Mutations in a minibinder against an Orbilia oligospora nucleotidyl transferase

The target is the nucleotidyl transferase AbiEii/AbiGii toxin family protein from Orbilia oligospora, or possibly one domain of it.

Target sequence: MSPKAMEVDLVAQALQYKLKCYFDRGTLYFVGGFAIRAKGSDRVTNDIDLEFSELGSGNLRILISKIESSGFNIIRETKNGFDAVDKATGVRVNVRARSFQGVDVKPFSTKCGGYDVVCDDVQLIQKLNALPNRRDITKQKTDLMDINFLLTRGLSIRKELVSFFNQKEALLKGVRSGRIVLQDGGLRAQVLIKGLEEMGLLEIVDFMNTESE

Starting binder sequence: MSVDIYLVRDEKGNMSLLVIIRSKEGTRYIVKSPSGKETELSKEVFMSKLSKYKKNNQIIHTYN

Computed backbone of the complex, before any changes:
Amino acid sequence: MSPKAMEVDLVAQALQYKLKCYFDRGTLYFVGGFAIRAKGSDRVTNDIDLEFSELGSGNLRILISKIESSGFNIIRETKNGFDAVDKATGVRVNVRARSFQGVDVKPFSTKCGGYDVVCDDVQLIQKLNALPNRRDITKQKTDLMDINFLLTRGLSIRKELVSFFNQKEALLKGVRSGRIVLQDGGLRAQVLIKGLEEMGLLEIVDFMNTESE
Amino acid sequence: MSVDIYLVRDEKGNMSLLVIIRSKEGTRYIVKSPSGKETELSKEVFMSKLSKYKKNNQIIHTYN
């Protein structure tokens, strides 16, 4: 394990201790590349990514206050989250509001690799929604690698979450036009099609089959 | 419940957390590796270990 990887893991573990109440009730959990690595991917990540679901007046401010008092500097704050840095190690912590609002489907997180991480099906939909809007080719490739990883883990997709995949048309347009090249992340079309079938998105599957020849 | 956390680095560059958990059930003393392996220590052994890190300037940070 590299020295930086050790620092990232120890800072994440410190956060789990200091913010235990949020993790225990499932309203704070690891997402993004950190979660993918915790699930067993060879993914290199230098950031700690968190999702926070306690929406409402002042709840984000309270979390910010707890993180600042634990030795982090807040370097960016928006209505939808904040970025912080651990003063001692330079490890970045990025917190964002939960992307699936108004959903009464639980759980959103599970224990994996010693961490509370976003569930596979939630993370897959998050990645599929993000992919069509990536402008950075490196980030697009990383998203494709992560999607392939999630699809090949034997994931089960809860039907109640399918409506939150809201970038279907953009994804198809990107793939059809060649702007999104599935092979850049090792994602074969048949793997993606199978995942879309599991989500009950048969109209999209039929369309992709006729275009893939 | 309160938690004090020390981030430490030994002379070889190996890092760990020294964690004190205070609750109504008592106080626990835990050393945690980057891999997540936990070792629970007696108060005496833990405080000796922490004191040595302090003396050697090997405490990188404290999460209060």
């Amino acid at each position: 394990m590299s020295p930086k990887a050790m620092e990232v893991d120890l800072v994440a573990q410190a956060l789990q201790y200091k913010l235990k109440c949020y993790f225990d009730r499932g309203t704070l959990y690891f997402v993004g590349g950190f979660a993918i690595r915790a699930k067993g991917s060879d993914r290199v990540t230098n950031d700690i990514d968190l999702e926070f679901s306690e929406l409402g007046s002042g709840n984000l401010r309270i979390l910010i206050s707890k993180i600042e008092s634990s030795g982090f500097n807040i370097i960016r704050e928006t209505k939808n989250g904040f970025d912080a840095v651990d003063k001692a190690t330079g490890v970045r912590v990025n917190v964002r509001a939960r992307s699936f609002q108004g959903v009464d489907v639980k759980p959103f997180s599970t224990k994996c690799g010693g961490y509370d991480v976003v569930c596979d099906d939630v993370q897959l939909i998050q990645k599929l929604n993000a992919l069509p809007n990536r402008r950075d080719i490196t980030k697009q490739k990383t998203d494709l690698m992560d999607i392939n990883f999630l699809l090949t883990r034997g994931l089960s997709i809860r039907k109640e979450l399918v409506s939150f995949f809201n970038q279907k048309e953009a994804l198809l347009k990107g793939v059809r036009s060649g702007r999104i090249v599935l092979q850049d992340g090792g994602l074969r079309a048949q793997v993606l099609i199978k995942g879309l079938e599991e989500m009950g998105l048969l109209e999209i599957v039929d369309f992709m089959n006729t275009e893939s020849e | 419940m309160s938690v004090d956390i020390y981030l430490v680095r030994d002379e070889k560059g190996n890092m760990s957390l020294l964690v004190i958990i205070r609750s109504k059930e008592g106080t626990r003393y835990i050393v945690k590796s980057p891999s997540g392996k936990e070792t629970e220590l007696s108060k005496e052994v833990f405080m000796s270990k922490l004191s040595k890190y302090k003396k050697n300037n090997q405490i990188i940070h404290t999460y209060n």

All structures and outcomes here come from computation, and no affinity has been measured.

Candidate 1 introduces I30→Y/H61→V into the starting binder, the initial working design. Binder I30 grazes target Y17, and binder H61 rests against target A88. According to the prediction, the pair makes the binder much worse at holding the target. Y30 finds no stable contact, while V61 stays against A88 and binder M15 gains contact with target M6. These small shifts do not explain so large a loss.

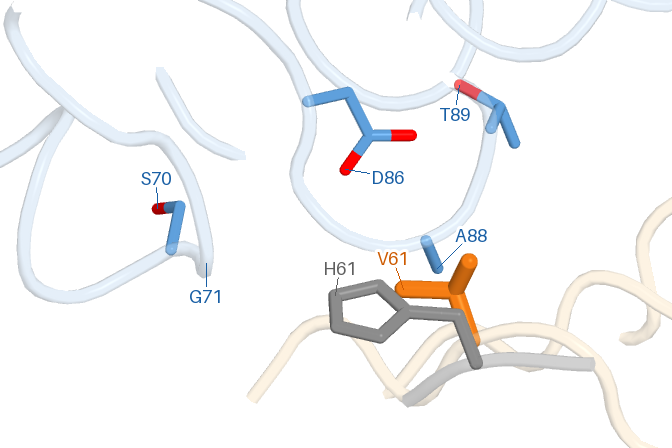
Binder H61→V near target S70, G71, D86, A88 and T89, with the old side chain gray, the new one orange and target residues blue. Dashes in these pictures mark polar contacts in a single prediction; the discussion ignores those that don't recur across predictions.

Candidate 2 carries S2→D/M47→E, in the binder's first strand and its helix, respectively. Neither original residue has a lasting contact with the target. The bottom line is that predicted binding is essentially unaffected. D2 and E47 also stay clear of the target, which probably explains why the added negative charge is tolerated. The working design is unchanged.

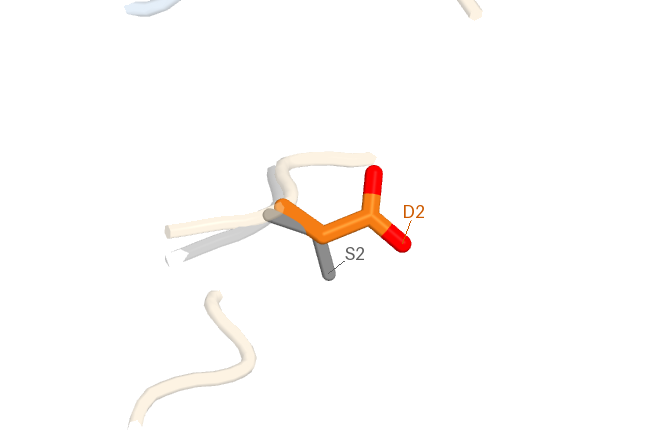
Binder S2→D, with no target residue close enough to be drawn.

Candidate 3 carries I5→Y/K32→I. Binder I5, in the first strand, packs against target helix residues A14, Y17 and K18, and binder K32, in the third, lies against Y17. Against the working design, this pair is predicted to lose on binding by a wide margin. The binder can no longer be placed reliably on the target. Tyrosine may be too bulky for the space I5 fills, although the change at position 32 could also contribute.

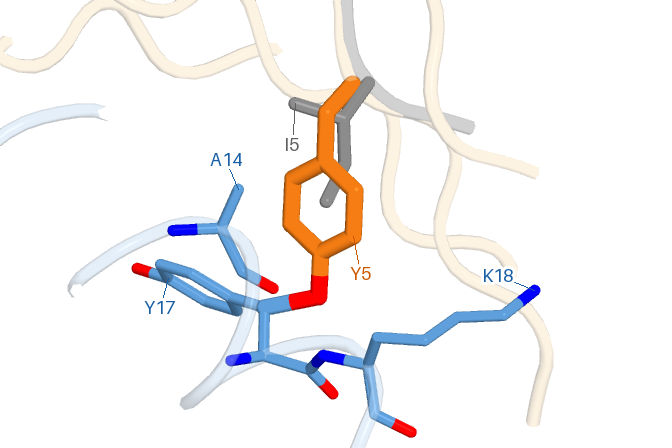
Binder I5→Y beside target A14, Y17 and K18.

Candidate 4 carries E38→V/I60→Q. Binder E38, in the fourth strand, hydrogen-bonds to target Y17, while binder I60, in the fifth, only brushes target A88. In terms of predicted binding, this is a large step backward. Neither new residue holds a steady contact, and binder V3 loses its packing on Y17. Valine cannot accept a hydrogen bond from the tyrosine hydroxyl, a plausible cause that cannot be separated from the effect of I60→Q.

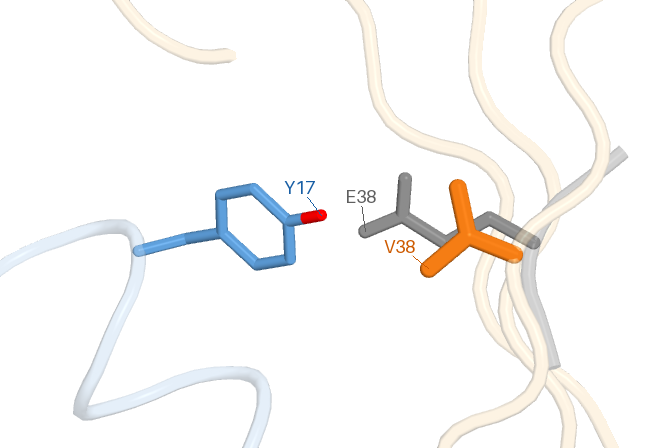
Binder E38→V beside target Y17.

Candidate 5 carries M1→A/K32→E. The binder's terminal M1 touches target K20, and its K32 packs against target Y17. This variant is expected to bind about as well as the working design. A1 makes only glancing contact with target C21, and binder V3 loses contact with Y17, but E32 both packs on that tyrosine and hydrogen-bonds to it. The gain may offset the losses, and position 32 appears not to need a positive charge. Neither mutation is carried forward.

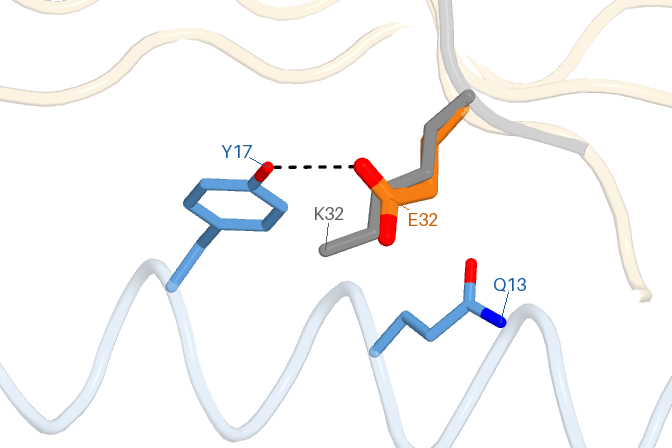
Binder K32→E near target Q13 and Y17.

Candidate 6 carries L7→D/L17→D, in the binder's first and second strands. Both leucines pack against target L10, and binder L17 also reaches target Q13 and A14. The prediction is that these mutations leave the binder far less able to hold the target. No dependable bound arrangement emerges. Short, charged aspartates would be costly to bury against the greasy face of the target helix, and they also tend to destabilize strands.

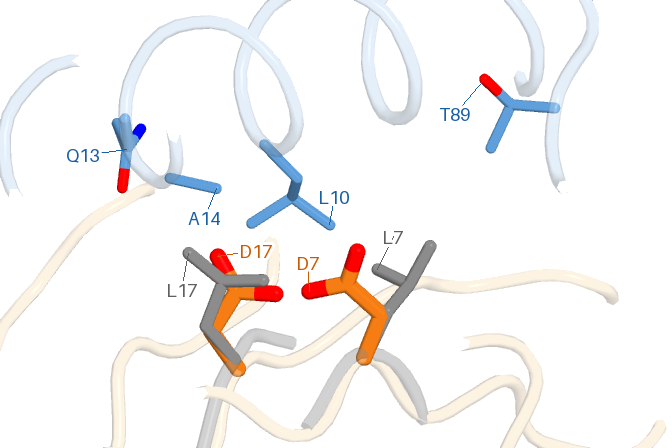
Binder L17→D/L7→D laid onto the working design's pose, with target L10, Q13, A14 and T89.

Candidate 7 carries I5→S/S16→P. Binder I5 sits against target A14, Y17 and K18, whereas binder S16, in the second strand, skims target L10. The net result is much poorer predicted binding. The model settles on no convincing complex. Serine would give up the hydrophobic packing of I5, and proline, lacking a backbone NH, could disrupt the sheet. Either might be sufficient.

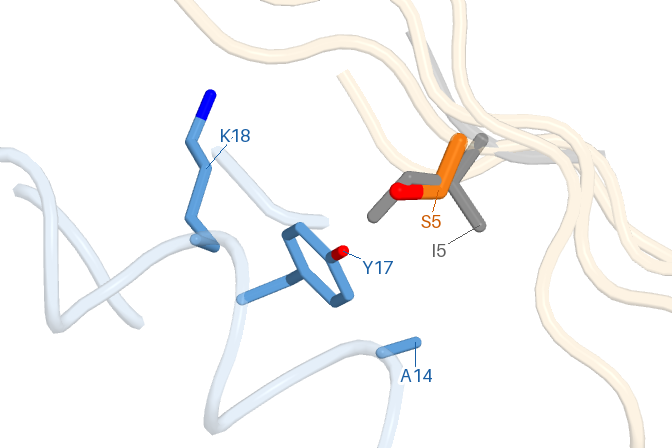
Binder I5→S beside target A14, Y17 and K18.

Candidate 8 carries L7→I/K32→A. Binder L7 contacts target L10, and binder K32 contacts target Y17. Compared with the working design, the pair is expected to lose on binding. I7 still packs on L10, but A32 only grazes target L10, Q13 and Y17, and binder L17 gains contact with the tyrosine. Alanine seems too short to cover Y17 as lysine or glutamate does, though the altered branching at position 7 may also matter.

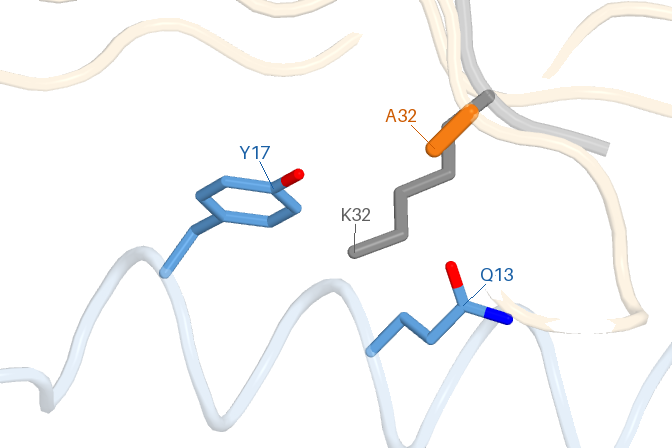
Binder K32→A near target Q13 and Y17.

Candidate 9 carries M1→A/I5→W. Binder M1 lies against target K20, and binder I5 against target A14, Y17 and K18. For predicted binding, this is a major setback relative to the working design. The binder's position on the target becomes uncertain. Because M1→A is tolerated in candidate 5, tryptophan is the likelier cause. Together with the tyrosine and serine variants, this suggests that position 5 needs a medium-sized hydrophobic side chain.

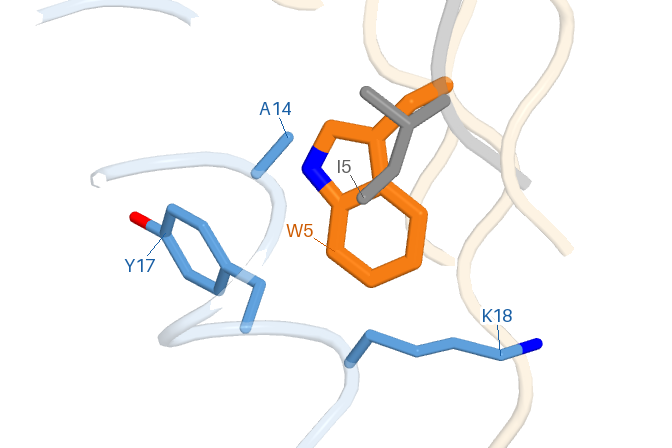
Binder I5→W beside target A14, Y17 and K18.

Candidate 10 carries N57→G/H61→K. Binder N57 is a loop residue with no regular target contact, and binder H61, in the fifth strand, packs on target A88. The variant is predicted to bind more avidly than the working design. K61 forms a salt bridge with target D86, hydrogen-bonds to the backbone of target G71, and packs against G71, D86 and A88. Binder Y63 loses its packing on D86, and G57 stays off the target. Lysine's reach and charge probably suit this site, where its amine can meet both a carboxylate and a backbone carbonyl, although glycine could also help the loop. Both mutations enter the working design.

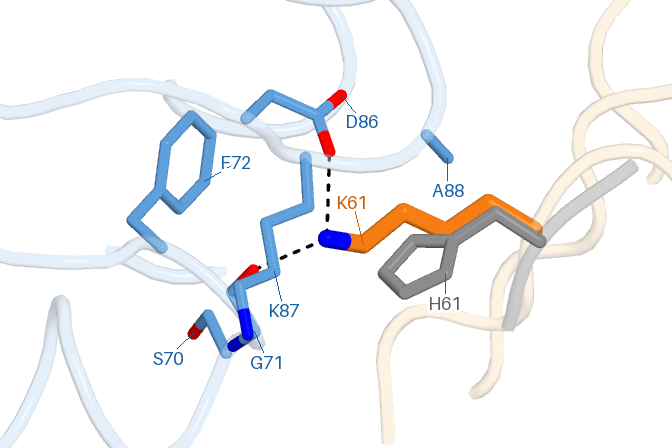
Binder H61→K among target S70, G71, F72, D86, K87 and A88.

Candidate 11 carries S16→K/S33→T. Binder S16 lightly touches target L10, and binder S33, in the third strand, makes a backbone hydrogen bond with target Q13. According to the prediction, the pair makes the binder no better or worse at holding the target. K16 remains marginal and T33 preserves the hydrogen bond, so these side chains probably matter little to the interface. Neither mutation is kept.

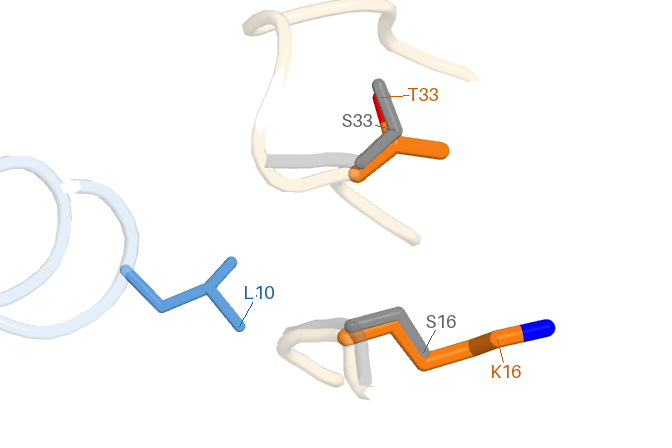
Binder S33→T/S16→K with target L10.

Candidate 12 carries S35→A/K61→I. Binder loop residue S35 brushes target Q13, while binder K61 engages target G71, D86 and A88. The upshot is a steep fall in predicted binding. No trustworthy pose is found. Isoleucine can make neither the salt bridge nor the hydrogen bond of K61. The valine variant in candidate 1 also fares poorly, suggesting that this site disfavors branched nonpolar residues, though each comes with a second mutation.

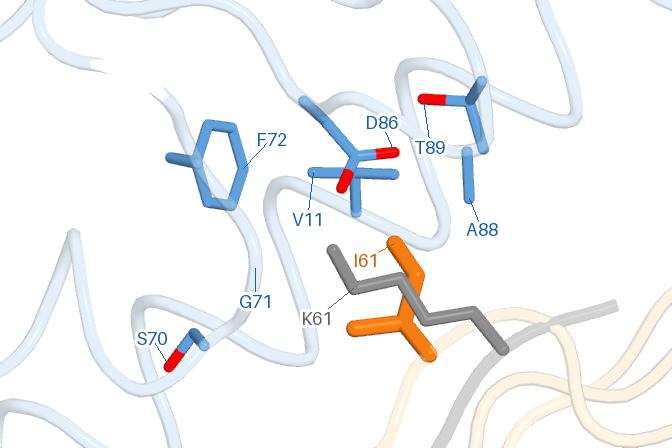
Binder K61→I among target V11, S70, G71, F72, D86, A88 and T89.

Candidate 13 carries L7→M/M15→E. Binder L7 packs on target L10, and binder M15, in the second strand, packs on target E7. Set against the working design, this pair loses on computed binding. M7 keeps L10 and reaches target T89, but E15 brings a negative charge close to E7, and repulsion is a reasonable explanation. Contacts also shift elsewhere: binder K32 engages target Q13 and hydrogen-bonds to Y17, binder V3 trades target Y17 for C21, binder M1 leaves target K20, and binder Y63 loses its hydrogen bond to target D86.

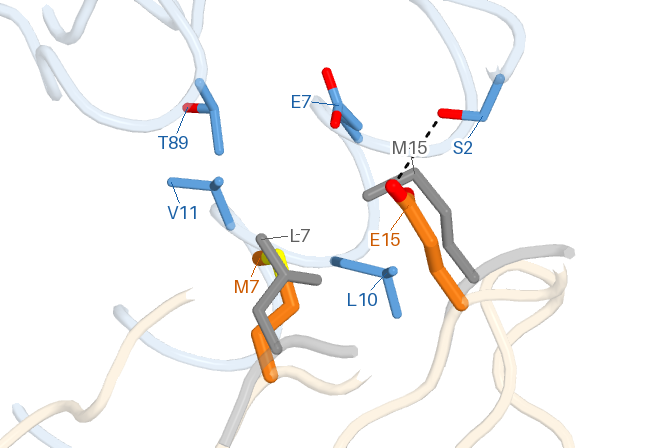
Binder M15→E/L7→M near target S2, E7, L10, V11 and T89.

Candidate 14 carries V3→I/K32→Q. Binder V3, in the first strand, packs on target Y17 and makes a backbone hydrogen bond with target K18, while binder K32 lies against Y17. In terms of predicted binding, this is an improvement over the working design. I3 retains the contacts of valine, and Q32 packs against and hydrogen-bonds to both target Q13 and Y17. Binder Y63 regains its packing on target D86, while binder M1 loses target K20. Glutamine's amide can both donate and accept hydrogen bonds, which may let it span the two polar side chains, though the larger I3 may share the credit. Both mutations enter the working design.

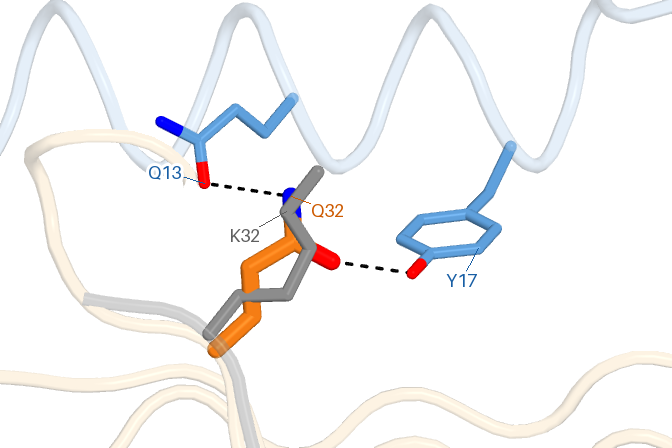
Binder K32→Q near target Q13 and Y17.

Candidate 15 carries I21→K/P34→A. Binder I21, in the second strand, now only grazes target Y17. Binder loop residue P34 packs against target M1, M6 and L10 and makes a backbone hydrogen bond with target Q13. The variant is predicted to bind less avidly than the working design. A34 keeps these contacts apart from target M1, while K21 packs on Y17 and binder Y63 gains target K18. Losing proline's ring may reduce packing and loosen the loop, but a cost from lysine at position 21 cannot be excluded.

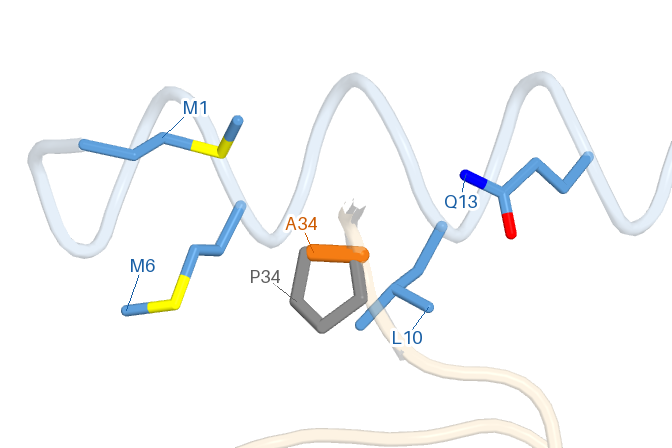
Binder P34→A near target M1, M6, L10 and Q13.

Candidate 16 carries L17→F/Y63→F. Binder L17 packs on target L10, Q13 and A14. Binder Y63, in the fifth strand, packs on target A14, F72 and D86 and hydrogen-bonds to D86. The prediction has these mutations making the binder much worse at holding the target. F17 keeps the same partners, but F63 leaves F72 and D86 to lie against target V11, A14, L15 and S70. Among other shifts, binder Q32 loses its hydrogen bond to target Q13, binder I3 moves from target Y17 to C21, and binder M15 from target E7 to L10. The tyrosine hydroxyl probably anchors the ring at D86, and the bulkier F17 may add to the displacement.

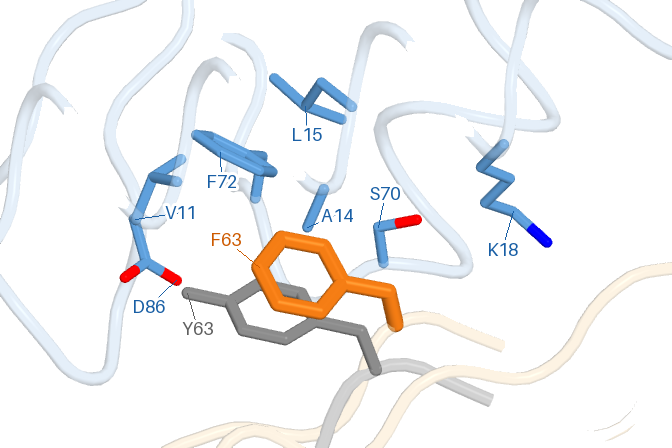
Binder Y63→F among target V11, A14, L15, K18, S70, F72 and D86.

Candidate 17 carries Q32→R/Y63→L. Binder Q32 packs against and hydrogen-bonds to target Q13 and Y17, and binder Y63 contacts target A14, F72 and D86. The bottom line is far poorer predicted binding. R32 preserves the hydrogen bonds but no longer packs on Q13. L63 touches target A14, K18 and S70, and binder K61 switches its hydrogen bond from the backbone of target G71 to that of S70. Both replacements of Y63 lose F72 and D86, which points to the tyrosine as important, although neither is tested alone.

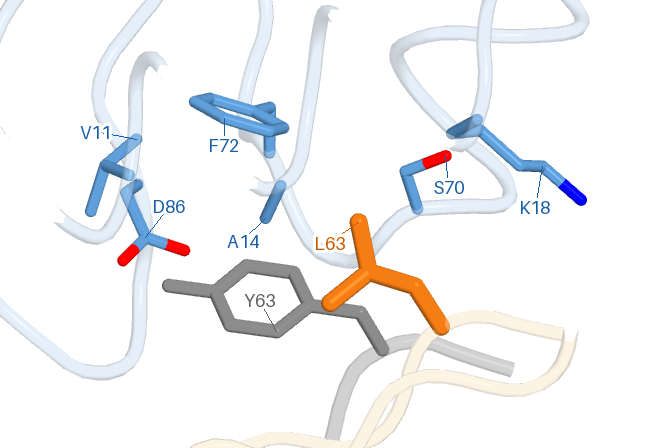
Binder Y63→L among target V11, A14, K18, S70, F72 and D86.

The best design overall is candidate 14, which differs from the start by V3→I/K32→Q/N57→G/H61→K. Its interface is modelled with confidence, and it is predicted to bind far better than the starting binder.

Final binder sequence: MSIDIYLVRDEKGNMSLLVIIRSKEGTRYIVQSPSGKETELSKEVFMSKLSKYKKNGQIIKTYN

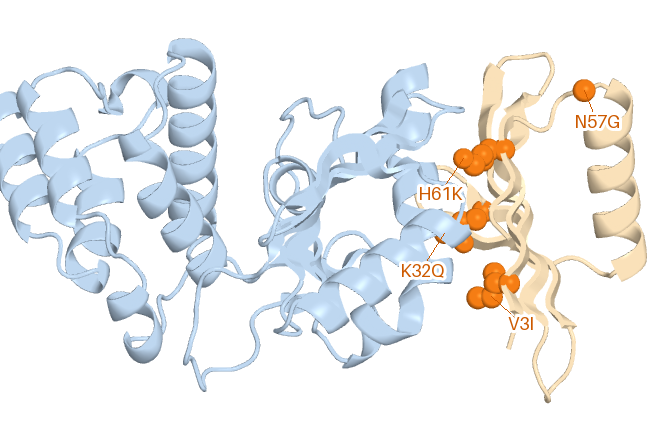
The whole final complex, with the target pale blue, the binder pale orange and the side chains that differ from the start as orange spheres.

The predictions favor a binder whose sheet covers the target helix at L10, A14 and Y17 with medium-sized aliphatic side chains, here binder I3, I5, L7, L17 and V19, with P34 against target M6 and L10. Around this patch they favor polar partners: glutamine at binder position 32 for target Q13 and Y17, and glutamate at 38 for Y17. Binder R9 pairs with target E7, and backbone hydrogen bonds link binder I3 and N64 to target K18, though no candidate alters R9 or N64. At target D86, the preferred arrangement is a lysine at binder position 61 that also reaches the G71 backbone, together with a tyrosine at 63 that packs on target F72 and offers D86 its hydroxyl.

Since every mutation is tested with a partner, individual preferences remain inferences. On that basis, the predictions argue against aromatic or small polar residues at binder position 5, acidic residues at 7, 15 and 17, alanine at 32 or 34, valine at 38, branched nonpolar residues at 61, and replacing the tyrosine at 63. Binder positions 1, 2, 33 and 47 appear more tolerant, as does 16 provided proline is avoided.